Student: What stands out about the site on this target, a transcription antitermination protein from Halobacteria?

Tutor: A glycine near the end of a helix. With no side chain, it leaves the backbone exposed between a valine and an aspartate.

Student: The target sequence is: MNGQDLAAELRDDHETPFSRLGSSKALYALTGGEMDAAPVRAAAADDARSLASVLDDWVGDEDDDDVASLFEELAETARDHASSVAPDDHESGDAPEMDAELAGFSDTKPRLGGLLARYLVTLKHVEQMVGFFVGDADPRTASEFRDLRGDIEDARDRVAATLDELCDEDDDWANASRAADAVVEVAYDDYVETLESMGVKPKNVC

The starting design, a 78-residue minibinder, is: SLMFRIFMKRLKKFPEKAAEMIRNNPDVDIDEFIELFEEYLQKVKKEVESPKGYRELEEAREKFLELMRRLREERARQ

Computed backbone of the complex, before any changes:
Amino acid sequence: MNGQDLAAELRDDHETPFSRLGSSKALYALTGGEMDAAPVRAAAADDARSLASVLDDWVGDEDDDDVASLFEELAETARDHASSVAPDDHESGDAPEMDAELAGFSDTKPRLGGLLARYLVTLKHVEQMVGFFVGDADPRTASEFRDLRGDIEDARDRVAATLDELCDEDDDWANASRAADAVVEVAYDDYVETLESMGVKPKNVC
Amino acid sequence: SLMFRIFMKRLKKFPEKAAEMIRNNPDVDIDEFIELFEEYLQKVKKEVESPKGYRELEEAREKFLELMRRLREERARQ
């Protein structure tokens, strides 16, 4: 097993959730039904700020110095993302529910497994945001979000590589995988609840 | 559905909006924009299940590409 295998297995085991989390309905849910540039930017900024907060807390509590350094670098990256994508006069919004699950992990391998899943979910959302700005005839902003996507892909790959360094036994991989599954399940449940509260069916068919 | 109606309304306006944006922004790379749009449209097609929806997508695509061709030619005459 390696970190890229874990990511692939996660996508396969959660095929329907990932398909739906990557649909236009997911973006509708993230913006509270306000499919406009500022709400899309706000959703991206709130997502990045929330992740930075989780990672900052982990830096102070992580026993592995190299992993703590990784979390610090990823937190700084997330803060930079939040700043760059935020709409004018942005006021901080709610954290994604999956970050409450993520924040609850205290051991290194579950943290990294959960974080891997966290990036996979965010990548599904950012893909929709790139498309939104394309459809809004704003290729400059679409490019900005494509660059955001690239940075998140790099972060995902660093987490996968760190899992490769730290996971020696099948139980290590099982602990990371269990945390990853939990994060996806919370993200999907939140997607379903949000759409249902808005009177929309969670299926990704238009 | 509400989602589909919002999307289709935006899609109908997209080609003219894109053409106006290109006219006002000579630095924007038309070929790059076409590539972004084609990638986006492939993803949207996966979510559409009706023959009417596919026809409307293709109509918008055809109009967009024709407008981009004309604007590319206009730039080339500089």

How is each mutant judged?

Tutor: Against the template, meaning the best design so far. Nothing is measured in a lab: the structures are predicted, and every effect is called from the modelled interface.

Student: What does F14S do in the binder's first helix?

Tutor: It is computed to be strongly unfavorable. Phe14 lies against the target's Gly135 and Ala137, while the serine mutant cannot be placed with confidence. Such small target residues probably need a broad, nonpolar side chain to cover them.

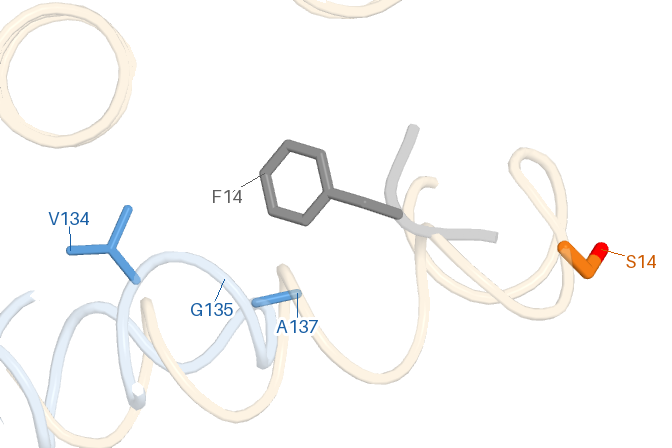
F14S laid onto the template's pose near Val134, Gly135 and Ala137, with the old side chain gray, the new one orange and target residues blue. These views use one predicted model apiece and draw its polar contacts as dashes; only those that persist from model to model count as bonds in the text.

Student: And E39D, in the second helix?

Tutor: That is computed to be neutral, so the template stays. Glu39 grazes the target's Arg149, and Asp39 grazes Arg146 instead. The charge is the same, and neither acid is closely engaged.

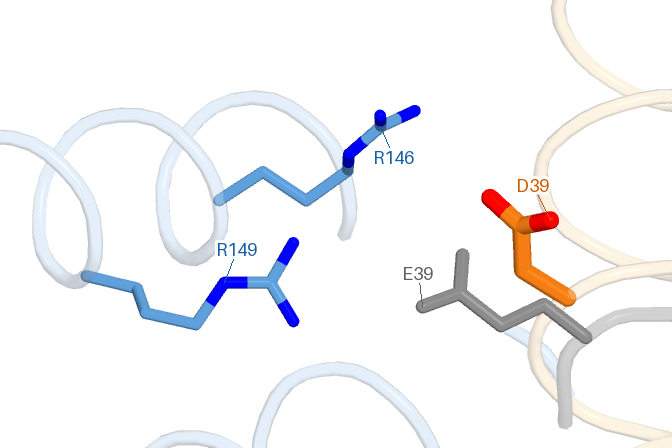
E39D beside the target's Arg146 and Arg149.

Student: What about E49S, in the loop after that helix?

Tutor: It also comes out neutral and is not kept. Glu49 rests on the target's Val205, whereas serine makes no lasting contact, so that interaction seems dispensable.

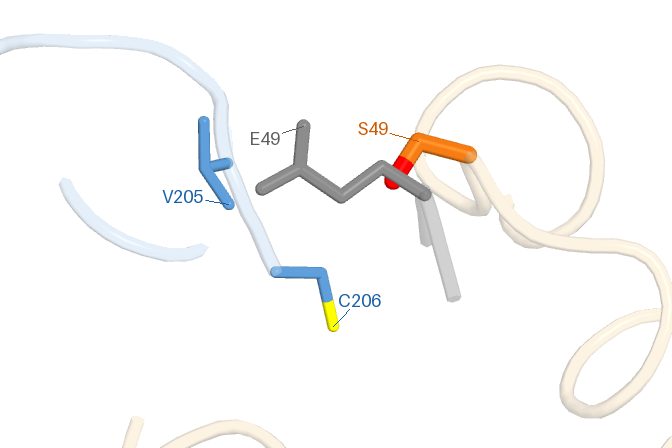
E49S with the target's Val205 and Cys206.

Student: How does K17M+L36E fare?

Tutor: The pair is computed to be very unfavorable. Met17 still touches the target's Ala137 but loses lysine's salt bridge and backbone hydrogen bond to Asp136. Glu36 gains a salt bridge to the target's Arg146 but gives up leucine's packing against Val134 and Pro139. Either loss could matter, and this mutant cannot separate them.

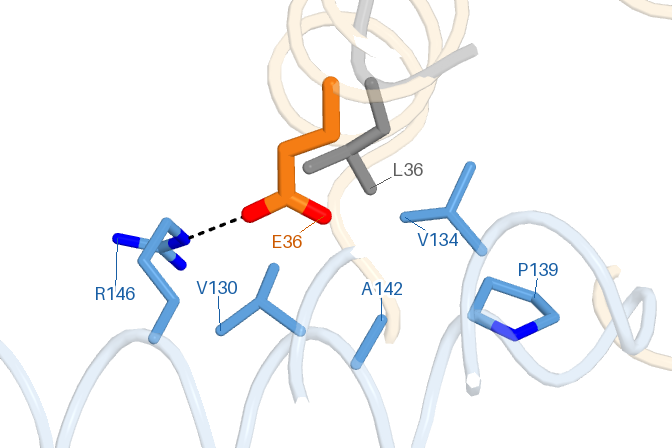
L36E among the target's Val130, Val134, Pro139, Ala142 and Arg146.

Student: And L2M, near the N-terminus?

Tutor: The prediction is essentially unchanged, and leucine stays. Leu2 only brushes the target's Tyr28, and methionine finds no steady partner, so there is apparently little to lose.

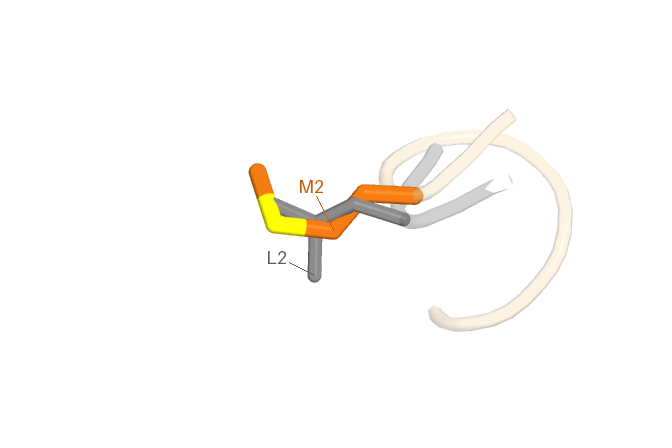
L2M, with the old binder laid onto the new pose and no target residue close enough to draw.

Student: What happens with G53Q, in the third helix?

Tutor: It is computed to be favorable and becomes the template. Neither residue has steady contact with the target. Elsewhere, the binder's Arg10, Val28 and Phe33 gain contacts with Gly135, Pro139 and Val134 respectively, while Met3 and Phe4 lose some. Glutamine suits a helix better than glycine and may steady the binder, but the contacts do not establish a cause.

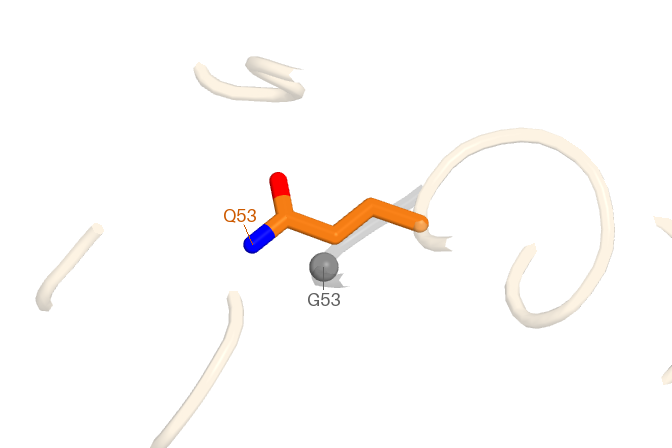
G53Q, with no target residue near enough to draw.

Student: What does K17W do to this template?

Tutor: Its computed effect is strongly unfavorable. Lys17 pairs with the target's Asp136 and hydrogen-bonds to its backbone, and with tryptophan there is no reliable pose. Methionine, in the earlier double mutant, also lacks the charge, which suggests that Asp136 needs a positive partner here.

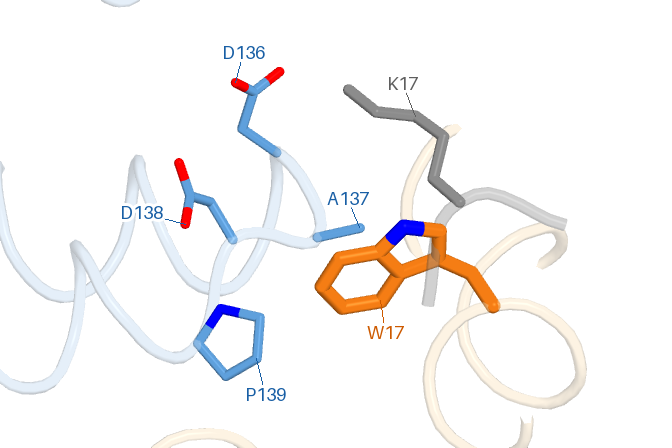
K17W near the target's Asp136, Ala137, Asp138 and Pro139.

Student: And R10M, in the same helix?

Tutor: That too is computed to be very unfavorable. Methionine lies against the same target residues as arginine, Phe132, Gly135 and Asp136, but the hydrogen bond to the Phe132 backbone disappears. Filling the space seems insufficient without the charged, hydrogen-bonding tip.

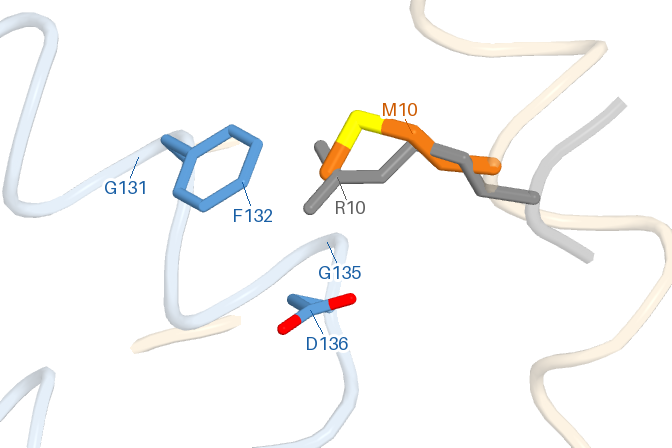
R10M with the target's Gly131, Phe132, Gly135 and Asp136.

Student: How about A18M+E47Q?

Tutor: Together they are computed to be strongly unfavorable. Ala18 scarcely reaches the target's Ala137, while Met18 presses against both Ala137 and Pro139. Position 47 trades a light touch on the target's Ser24 for contact with Cys206, and the binder's Arg10 loses its hydrogen bond to Phe132. The added bulk may unseat the first helix, but neither mutation can be blamed individually.

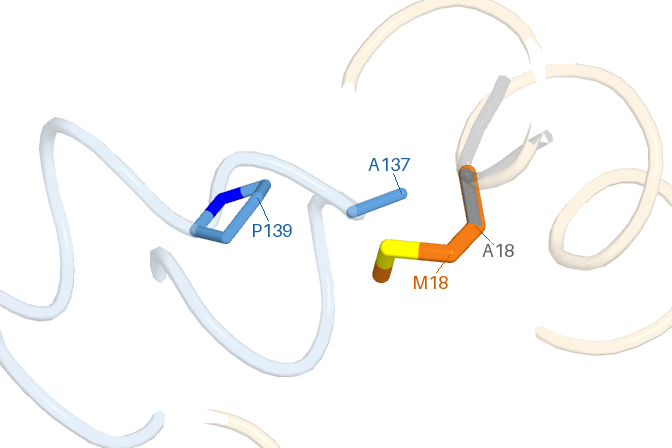
A18M beside the target's Ala137 and Pro139.

Student: What does F14H give?

Tutor: A large unfavorable change in the prediction. Phenylalanine's contacts with the target's Gly135 and Ala137 give way to an uncertain pose, as with serine. A ring alone does not seem enough, since histidine is smaller and more polar.

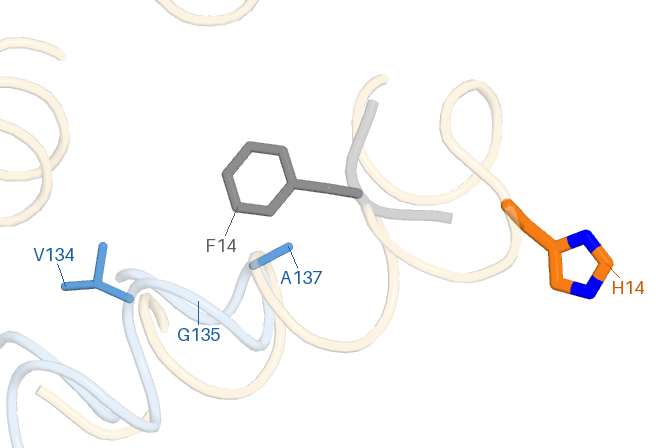
F14H laid onto the template's pose, near the target's Val134, Gly135 and Ala137.

Student: And K43Q, in the second helix?

Tutor: This mutation is computed to be favorable and joins the template. Lys43 forms a salt bridge with the target's Glu127, whereas Gln43 nestles against Gly131 and hydrogen-bonds to its backbone. The pose shifts, bringing the binder's Leu2 and Ile6 onto the target's Tyr28, although some other contacts go. A neutral amide may suit the exposed backbone, and it removes a positive charge that sits near the target's Arg149 in the starting design.

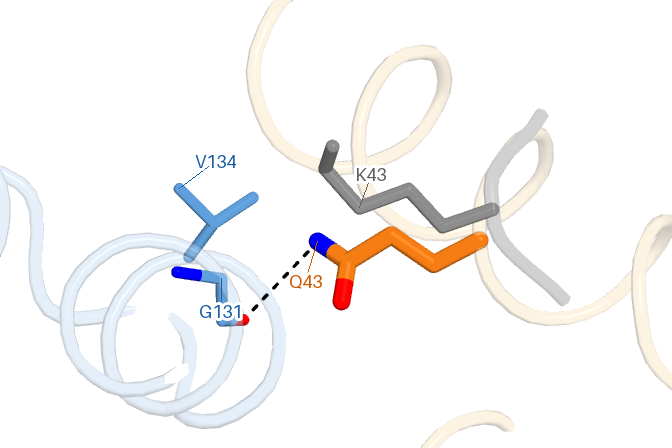
K43Q by the target's Gly131 and Val134, with the old binder laid onto the new pose.

Student: What about V48L+E49S in the loop?

Tutor: The combination is computed to be favorable, and both mutations are carried forward. Neither old residue holds steady contact in this template, and both new ones skim the target's Val205. The pose moves again, with the binder's Met21 meeting Pro139 and Asn25 hydrogen-bonding to Arg140. That repositioning may matter more than the light loop contacts. E49S alone is neutral on an earlier template, which hints at a role for Leu48 without isolating it.

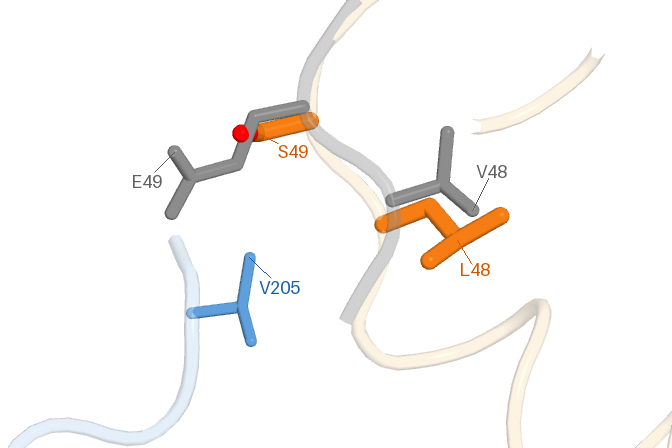
V48L+E49S near the target's Val205, with the old binder laid onto the new pose.

Student: How does F33Y compare?

Tutor: It is computed to make no real difference, so phenylalanine remains. Both rings touch the target's Pro139. Tyrosine exchanges contact with Ala137 for packing and a backbone hydrogen bond at Val134, apparently an even trade.

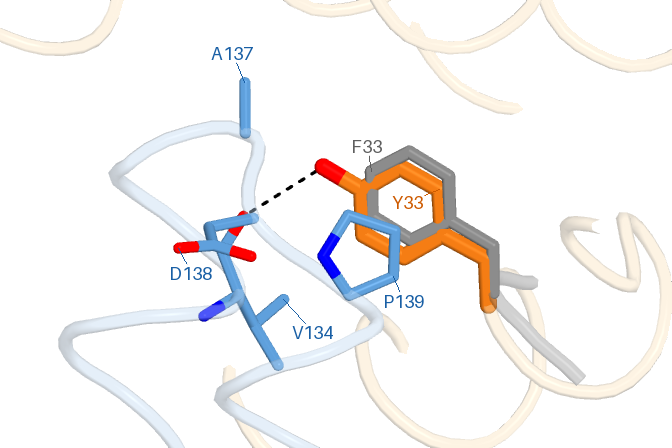
F33Y among the target's Val134, Ala137, Asp138 and Pro139.

Student: And F14A+E32Q?

Tutor: That mutant is computed to be unfavorable. Ala14 hardly reaches the target's Gly135 and Ala137, which phenylalanine covers. Gln32 keeps glutamate's hydrogen bond to the target's Ser143 and adds contact with Arg146. The other mutants at position 14 make the lost ring the likelier cause. The penalty is milder than theirs, but both the template and position 32 differ.

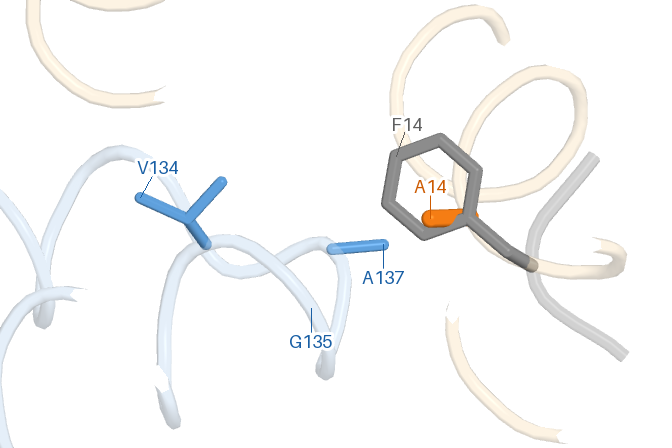
F14A with the target's Val134, Gly135 and Ala137.

Student: What does K63R do in the third helix?

Tutor: It is neutral in the prediction and is not adopted. Neither side chain engages the target, and the charge is conserved. The hydrogen bond from the binder's Glu32 to Ser143 drops out at no evident cost.

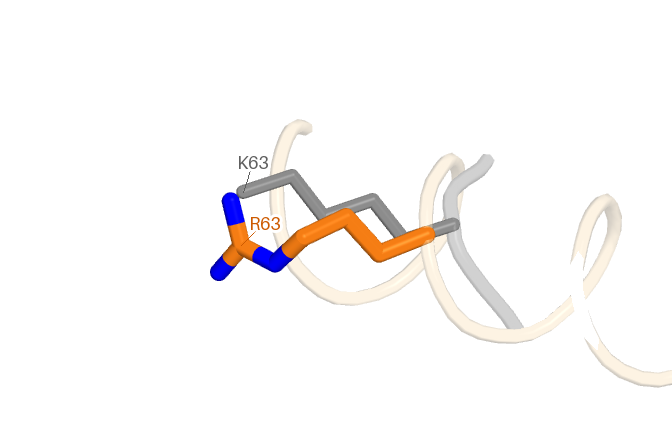
K63R, with no target residue within drawing range.

Student: And K13Q, in the first helix?

Tutor: The computed effect is neutral, leaving the template as it is. Neither lysine nor glutamine makes steady contact with the target, so this charge appears optional.

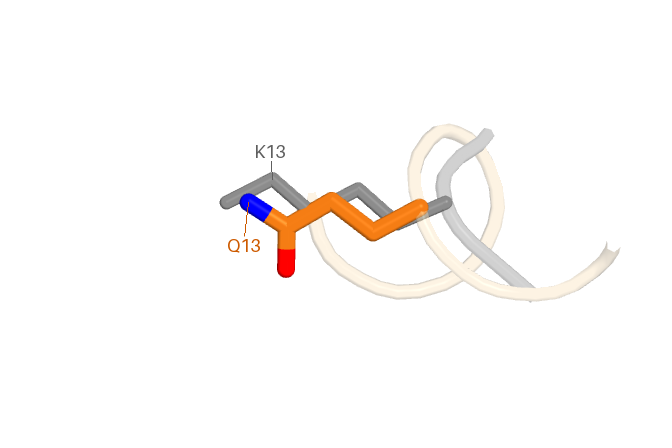
K13Q, with no target residue close enough to show.

Student: Which design is best overall?

Tutor: The one carrying K43Q+V48L+E49S+G53Q. It is computed to be far more favorable than the start, with a confidently predicted interface. Its sequence is: SLMFRIFMKRLKKFPEKAAEMIRNNPDVDIDEFIELFEEYLQQVKKELSSPKQYRELEEAREKFLELMRRLREERARQ

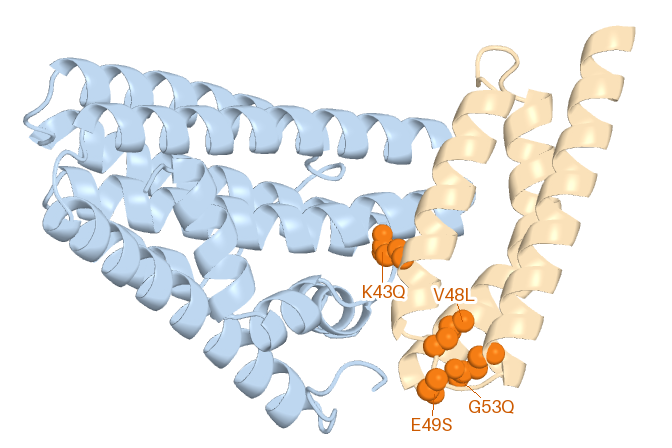
The final complex, with the target pale blue, the binder pale orange and side chains that differ from the start as orange spheres.

Student: So what does this target want from a binder?

Tutor: The predictions favor close cover of the target's stretch from Phe132 to Pro139. The clearest preferences are for the binder's Phe14, a large nonpolar ring over Gly135 and Ala137, and for Arg10 and Lys17, long positive side chains that both pair with Asp136 in the final model. Arg10 also reaches the Phe132 backbone.

Beside them, the binder's Phe33, Leu36, Phe37 and Tyr40 cover the patch around Val134 and Pro139, with tyrosine tolerated at position 33. Its Leu2, Met3 and Ile6 gather around the target's Tyr28, Asp27 and Glu39 meet target arginines, and Glu47 hydrogen-bonds to Ser24, though these roles rest mostly on modelled contacts. The predictions also favor glutamine at binder positions 43 and 53, and Leu48 together with Ser49.

They argue against small or polar residues at binder position 14 and uncharged replacements at 10 or 17. An acid at 36, bulk at 18 and an amide at 47 are suspect too, though each appears only alongside another mutation.